Mutating a nanobody against a DUF2188 protein

The target is a DUF2188 domain-containing protein from Algoriphagus.

Target sequence: MSTKDISGDLKKKFMESIEFHKDHVHVVEMSEGWVIKREGSKKTIQTASSQEAAMKAIHELKNVSKVYVHPKVGDISIEKME

Starting nanobody, numbered sequentially along the chain: QVQLVESGGGLVQPGGRLRLSCAASGWTFDIKGMQWYRQSPGTERELVAAIISSNGSTDYGDSVKGRFTISRDNAKTTVYLEMNSLKPEDTATYYCSAFLFIQDYWGRGTQVTVSS

Here is the predicted structure of the unmutated complex.
């Protein structure tokens, strides 16, 4: 979530205009493990203890074309699904 | 690593113009949009301009509408903020930001000072 700012209407319009791809999945490293989310959704689909476990869980999901991996440190990486 | 580097700030007189640039490096991901923010000491950060990556649509804060223009080059590796009719109230550190859904990436900022 972004920090508080005085441009609430502009930020709201920006967020509403973003094109989210529901077949893209994001795996995010948190302090207590990894969380799995569909792009554009606030809901966590599942948590996992490791990146490997998260990827295994994602292979069981339907309608996934890309996976974005967000480590706490380092670059985001992309994995395309067959 | 994704890095955003702003440039083009400086000292300008009221009524002047400046063009800020935001150069992205390490950019290999689906950036959803780019934004310019500004902040003066003792104030909250203000979103002043935004551009949507998918269709190039732009929007502006009321305080800068009609004076500032956000744009990007064809390669989509650089985003610009053209600032016209500058006022002392526009004095701030200007930050470029890239939105990727989960997190935002931020540059270190470039200073714009509008003073006679």
């Amino acid at each position: 979530m972004s920090t508080k700012d005085i441009s609430g209407d502009l930020k709201k319009k920006f967020m509403e205009s973003i094109e989210f791809h529901k077949d893209h999945v994001h795996v995010v490293e948190m302090s207590e493990g990894w969380v799995i989310k569909r792009e554009g959704s606030k809901k966590t689909i599942q948590t996992a203890s490791s990146q490997e476990a998260a990827m295994k869980a994602i292979h069981e999901l339907k309608n996934v074309s890309k996976v974005y991996v967000h480590p706490k440190v380092g670059d985001i990486s992309i994995e395309k699904m067959e | 690593q994704v890095q955003l580097v702003e440039s083009g700030g400086g000292l300008v007189q009221p009524g002047g113009r400046l063009r800020l640039s935001c150069a992205a490096s390490g950019w290999t991901f689906d950036i959803k949009g780019m934004q310019w923010y500004r902040q003066s000491p003792g104030t909250e950060r203000e979103l002043v301009a935004a551009i949507i990556s998918s269709n190039g649509s732009t929007d502006y804060g009321d305080s800068v509408k009609g004076r500032f223009t956000i744009s990007r080059d064809n390669a989509k590796t650089t985003v610009y903020l053209e600032m016209n009719s500058l006022k002392p109230e526009d004095t701030a550190t200007y930050y470029c930001s890239a939105f990727l859904f989960i997190q935002d990436y931020w540059g270190r900022g470039t200073q714009v000072t509008v003073s006679s």

All structures and binding outcomes described here are computed predictions, and none comes from an experiment.

The first mutant is F29→S, in CDR1 of the nanobody, where the phenylalanine rests against target I78. It scores about level with the starting design, which remains the baseline. The serine finds no lasting partner, while binder F101 picks up target H70 and I76. The contact with I78 therefore seems either dispensable or easily offset.

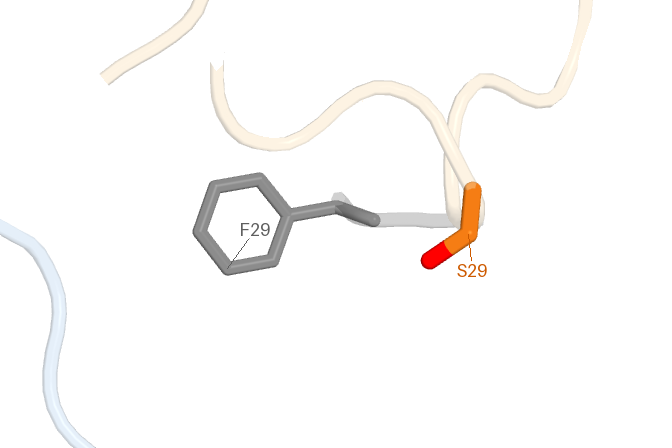
F29→S, with the old binder laid onto the new pose, the old side chain gray and the new one orange; target residues, blue in close-ups, are too distant to appear here. Throughout, dashed lines are the polar contacts of just the one model drawn; a bond that most other predictions lack is treated as absent in the text.

F99→I/F101→Y alters two aromatic residues in CDR3. F99 lies against target F14, M15, I18 and F20, and F101 against target F20, H26, E39 and G40. This mutant is a far poorer predicted binder and is set aside. It cannot be placed reliably on the target. Losing the ring at 99 or adding a hydroxyl at 101 may spoil a close fit, but the two effects cannot be separated.

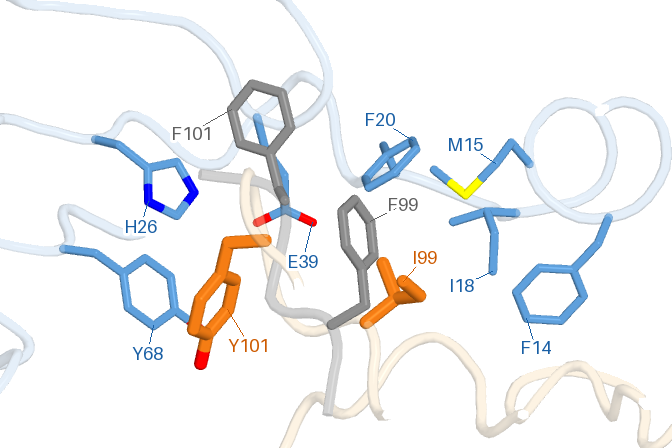
F99→I/F101→Y among target F14, M15, I18, F20, H26, E39 and Y68.

Further along CDR3, Y105→L replaces a tyrosine that leans on target I76. The modelled interaction gets stronger, and the mutant becomes the baseline. The leucine itself holds no steady contact, but binder D59 gains a salt bridge to target K13, and binder D62 and F101 reach target I6 and R38, respectively. The benefit appears indirect: removing the bulky ring may let the nanobody settle differently.

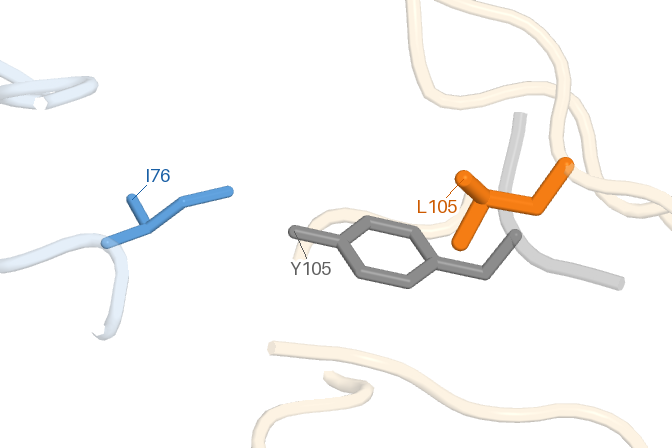
Y105→L beside target I76.

G33→P/A50→Y enlarges two small residues. G33 in CDR1 only grazes target F14 and I18, and A50 in CDR2 touches F14. The modelled interface improves, so both mutations join L105 in the baseline. P33 now sits against F14 and I18, while Y50 spans L10, K13 and F14 of the target helix. Binder V2 gains a backbone hydrogen bond to target I76, binder F29 leaves target Y68 and I78, and binder D30 is no longer close to the like charge of target E39. Fuller coverage of the helix is a plausible cause, though neither mutation can be credited alone.

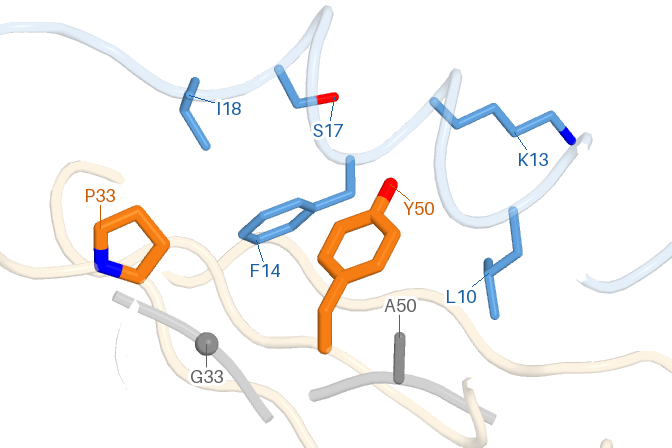
G33→P/A50→Y with target L10, K13, F14, S17 and I18.

In CDR3, I102→M/Q103→W changes an isoleucine that meets target strand residues H26, V28 and H70, and a glutamine that hydrogen bonds to H70 and touches target I76. The calculation strongly disfavors the pair. Both new side chains keep the same neighbors, but the hydrogen bond to H70 disappears, as do the backbone bond from binder V2 and a salt bridge between binder D30 and target K66. The added bulk may displace these polar pairings.

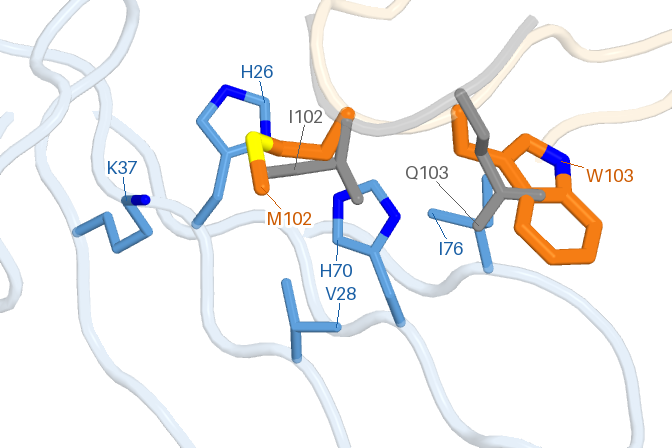
I102→M/Q103→W near target H26, V28, K37, H70 and I76.

D59→I exchanges the CDR2 aspartate that touches target L10 and pairs with target K13. The mutant scores below the baseline. Isoleucine contacts K13 and F14 on the target but cannot form the salt bridge, and binder Q35 and L47 lose their packing against target F14 and K11, respectively. Next to this lysine, a complementary charge is probably worth more than extra hydrocarbon.

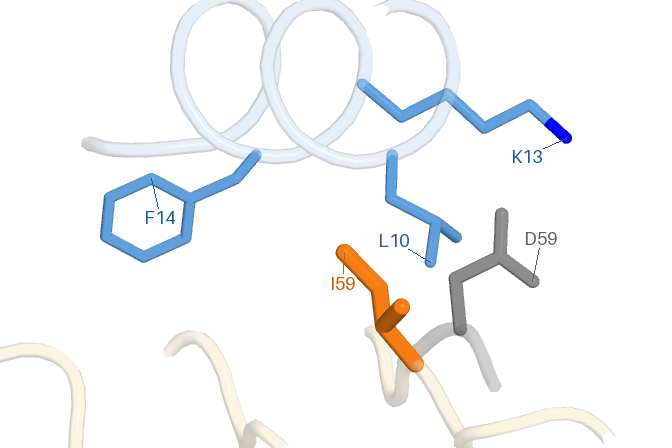
D59→I alongside target L10, K13 and F14.

F99→L/I102→L puts leucine at two CDR3 positions, the first facing target F14, M15, I18 and F20, the second target H26, V28 and H70. The modelled interaction gets much weaker. L99 no longer reaches F20, L102 only skims its former partners, and binder D30 loses its salt bridge. Leucine and isoleucine are the same size but branch at different atoms, so shape may matter at 102, although the change at 99 could also be responsible.

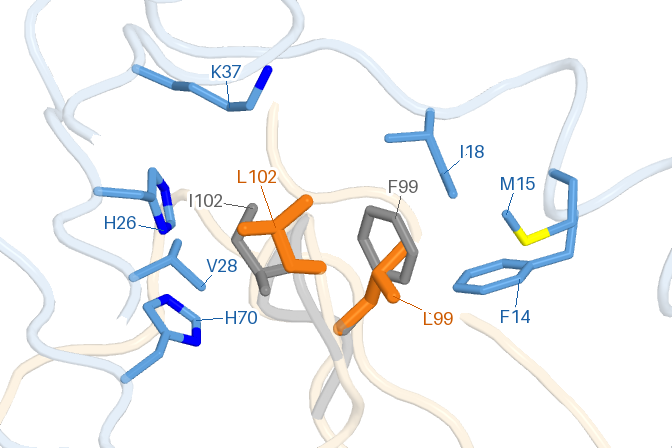
F99→L/I102→L with target F14, M15, I18, H26, V28, K37 and H70.

I52→L makes the same isomer exchange in CDR2, where the isoleucine lies along target F14, S17 and I18. Predicted binding is essentially unchanged, and the baseline keeps I52. Leucine retains F14 and S17 but gives up I18, and binder Y50 slips away from target K13. This site apparently accepts either branching pattern.

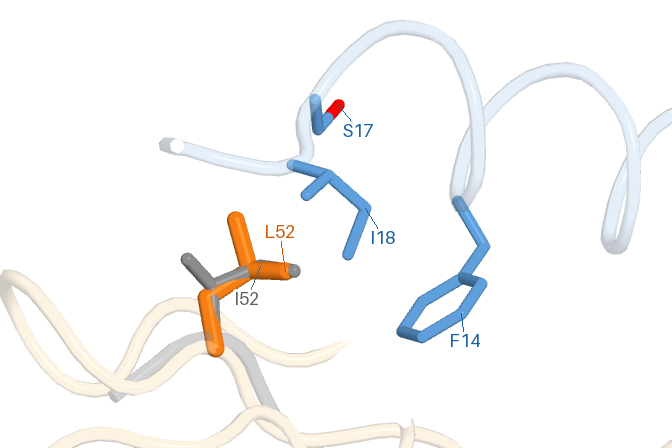
I52→L next to target F14, S17 and I18.

I31→V/P33→H changes two CDR1 residues, of which I31 touches target H21 and P33 touches target F14 and I18. The modelled interface deteriorates sharply. H33 keeps the proline's partners, but V31 leaves H21 and merely brushes target Y68. Binder D30 loses its salt bridge, and binder K32 its hydrogen bond to target H24. Since proline restricts the backbone, its replacement may disturb the whole loop, though the valine could contribute.

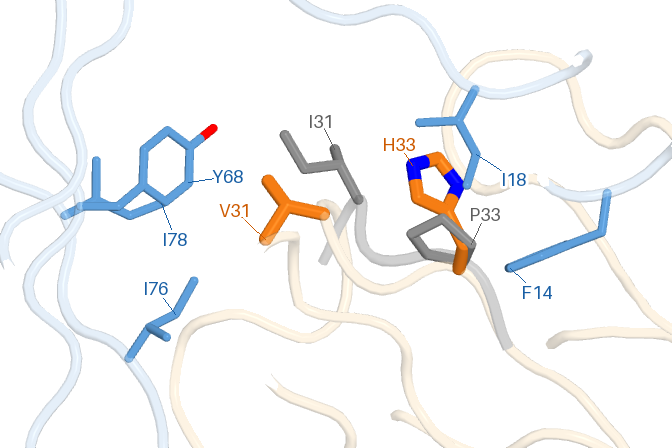
I31→V/P33→H, with the old binder laid onto the new pose, near target F14, I18, Y68, I76 and I78.

D30→N/I102→P replaces the CDR1 aspartate paired with target K66 and the CDR3 isoleucine set against target H26, V28 and H70. The result scores far below the baseline. N30 has no consistent partner, P102 keeps only V28, and the backbone hydrogen bond from binder L100 to target H26 is lost. Removing the charge and constraining CDR3 with proline could each be costly.

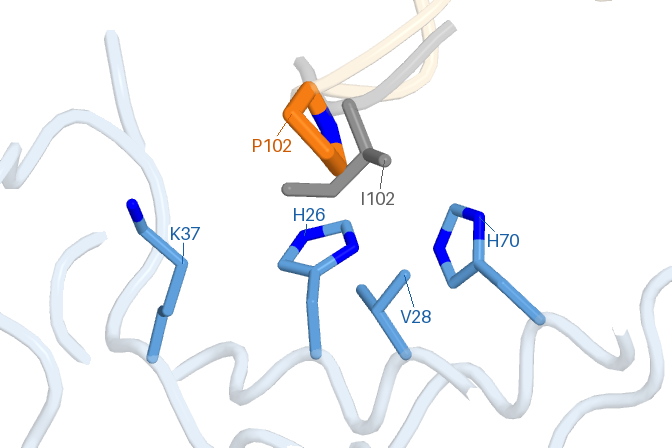
I102→P with target H26, V28, K37 and H70.

Q35→W/L105→F introduces two aromatic rings. In the baseline, Q35 of CDR1 hydrogen bonds to target K11 and touches target F14, whereas L105 hardly reaches target I76. Predicted binding becomes much weaker. W35 stays on F14 without the bond to K11, F105 contacts I76, and binder V2 and L100 lose their backbone hydrogen bonds to the target. A ring at 105 may again hinder seating, as the original tyrosine seemed to, but tryptophan may equally be too large for position 35.

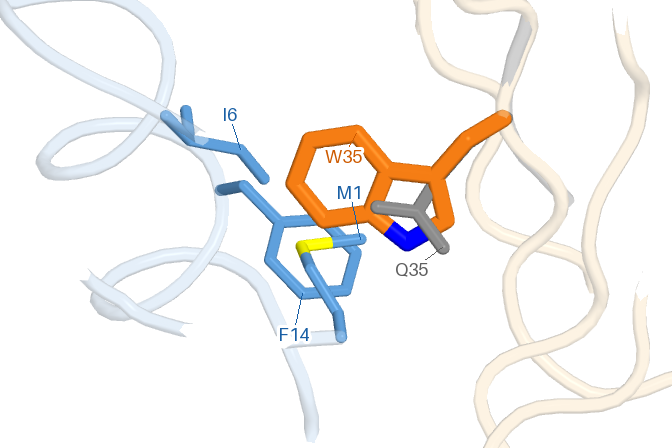
Q35→W, with the old binder laid onto the new pose, near target M1, I6 and F14.

L100→I alters a CDR3 residue that rests on target I76 and forms a backbone hydrogen bond to target H26. This mutant is a poorer predicted binder than the baseline. The isoleucine contacts target Y68 instead, and both the bond to H26 and that between binder V2 and I76 are gone. Branching close to the main chain probably shifts the loop, which would explain how a conservative side-chain change costs backbone interactions.

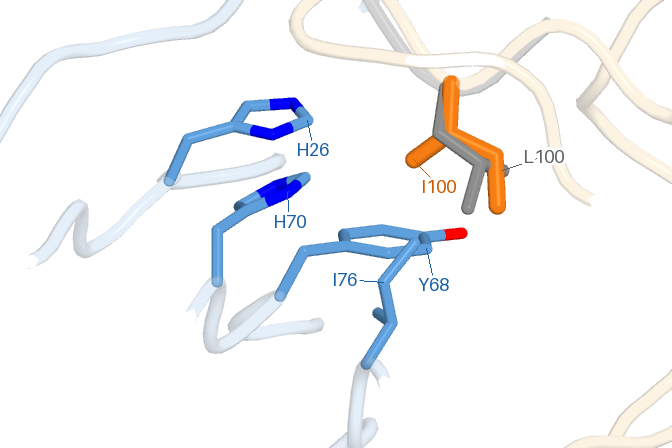
L100→I among target H26, Y68, H70 and I76.

In T28→I/F101→V, the CDR1 threonine has only a glancing contact with target K66, while the CDR3 phenylalanine covers target F20, H26, E39, G40 and S41. The pair is disfavored by the calculation. I28 reaches target I78, but V101 retains only F20 and E39, and the salt bridge from binder D30 is lost. Valine seems too short to fill the space of the ring, although its effect is not isolated.

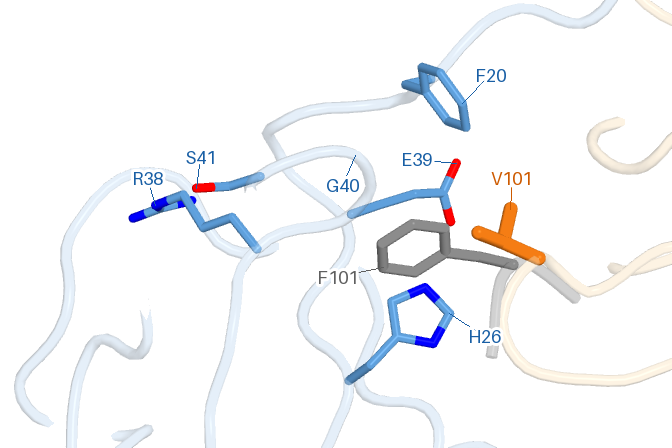
F101→V with target F20, H26, R38, E39, G40 and S41.

F99→Y/F101→M adds a hydroxyl to the ring facing target F14, M15, I18 and F20, and substitutes a flexible chain for the ring covering target F20, H26 and E39 through S41. The modelled interaction gets weaker. Y99 loses F20, M101 loses G40 and S41, and binder L100 no longer hydrogen bonds to H26. Methionine may be an incomplete substitute for a flat ring, but this mutant alone cannot assign the cost.

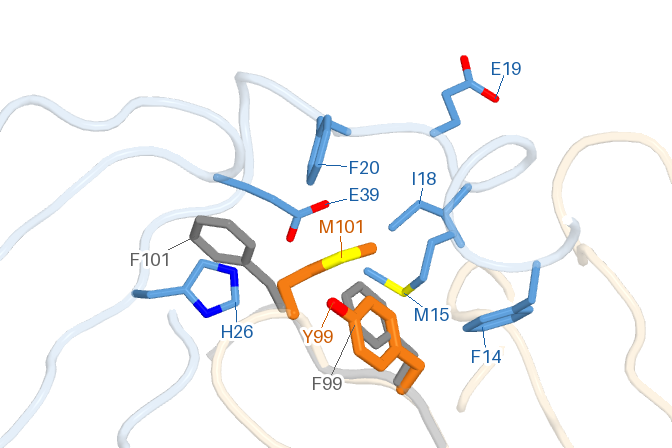
F99→Y/F101→M beside target F14, M15, I18, E19, F20, H26 and E39.

K32→M/Y50→E changes the charge of both CDR1 and CDR2. K32 forms a salt bridge with target E39, hydrogen bonds to target H24 and touches target Y68, while Y50 lies across target L10, K13 and F14. The mutant scores far below the baseline, and no dependable bound arrangement emerges, so there are no new contacts to interpret. Presumably methionine cannot replace the lysine's polar bonds, and glutamate may suit the largely nonpolar helix face poorly despite the nearby K13.

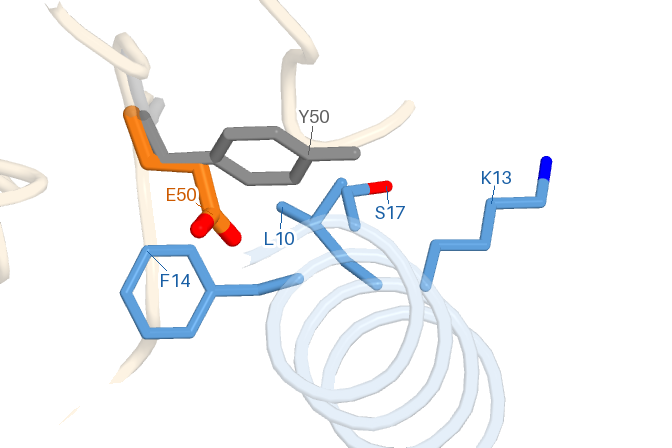
Y50→E, with the mutant laid onto the baseline pose, near target L10, K13, F14 and S17.

F99→I/F101→N replaces the CDR3 phenylalanines that share target F20, the first also touching the target helix and the second target H26 and the loop from E39 to S41. The calculation heavily disfavors this mutant, and its position on the target is uncertain. Both mutants containing I99 behave this way, which casts suspicion on isoleucine there, but both also lack F101.

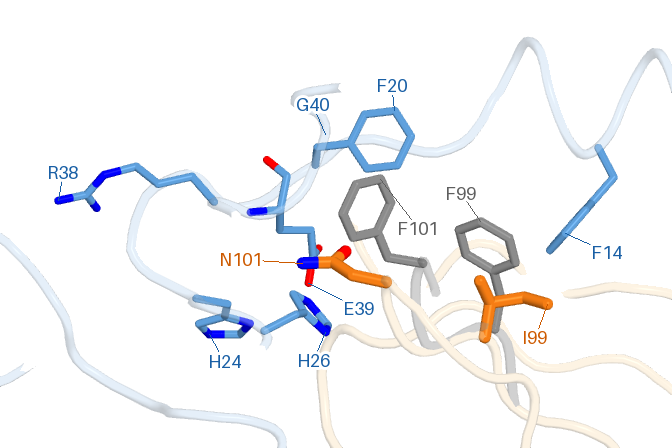
F99→I/F101→N, with the mutant laid onto the baseline pose, among target F14, F20, H24, H26, R38, E39 and G40.

I31→A/F99→Y shortens the CDR1 residue touching target H21 and again puts tyrosine where phenylalanine meets target F14, M15, I18 and F20. The modelled interface improves, and both mutations enter the baseline. A31 still touches H21, and Y99 keeps F14, M15 and I18, while binder W27, D30 and L100 all gain contact with target Y68. A smaller residue at 31 may let the loops close around Y68, though the credit cannot be divided. Because Y99 is tolerated here, M101 becomes the likelier cause of the loss in F99→Y/F101→M.

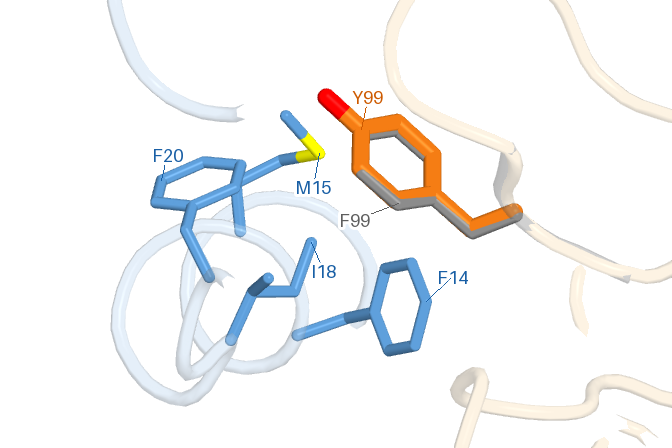
F99→Y with target F14, M15, I18 and F20.

The best design overall thus carries I31→A/G33→P/A50→Y/F99→Y/Y105→L. It is a far better predicted binder than the starting nanobody, and its interface is modelled with confidence.

Final sequence: QVQLVESGGGLVQPGGRLRLSCAASGWTFDAKPMQWYRQSPGTERELVAYIISSNGSTDYGDSVKGRFTISRDNAKTTVYLEMNSLKPEDTATYYCSAYLFIQDLWGRGTQVTVSS

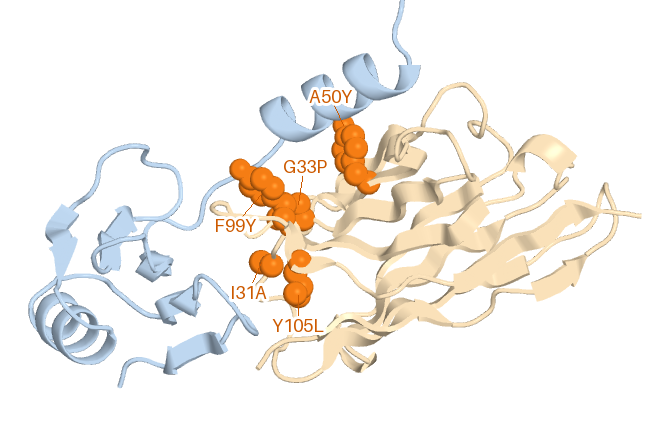
The whole final complex, with the target pale blue, the binder pale orange and the side chains that differ from the start as orange spheres.

The predictions favor a binder that covers the nonpolar face of the target helix, formed by L10, F14, M15 and the adjoining I18. Binder P33 and Y50 do this together with an aromatic ring at 99 and either isoleucine or leucine at 52. Against the target strands and neighboring loops, the preferred CDR3 has leucine at 100, phenylalanine at 101 and isoleucine at 102. Leucine is favored over tyrosine at 105, and alanine suffices at 31 in the company of Y99.

Around this packing, the favored designs keep their polar partners: binder D30, K32 and D59 pair with target K66, E39 and K13, binder Q35 and Q103 hydrogen bond to target K11 and H70, and binder V2 and L100 make backbone bonds to target I76 and H26. The calculations argue most directly against isoleucine at 59 or 100. On the less certain evidence of paired mutations, they also discourage removing the rings at 99 and 101, neutralizing 30 or 32, and placing tryptophan at 35 or 103.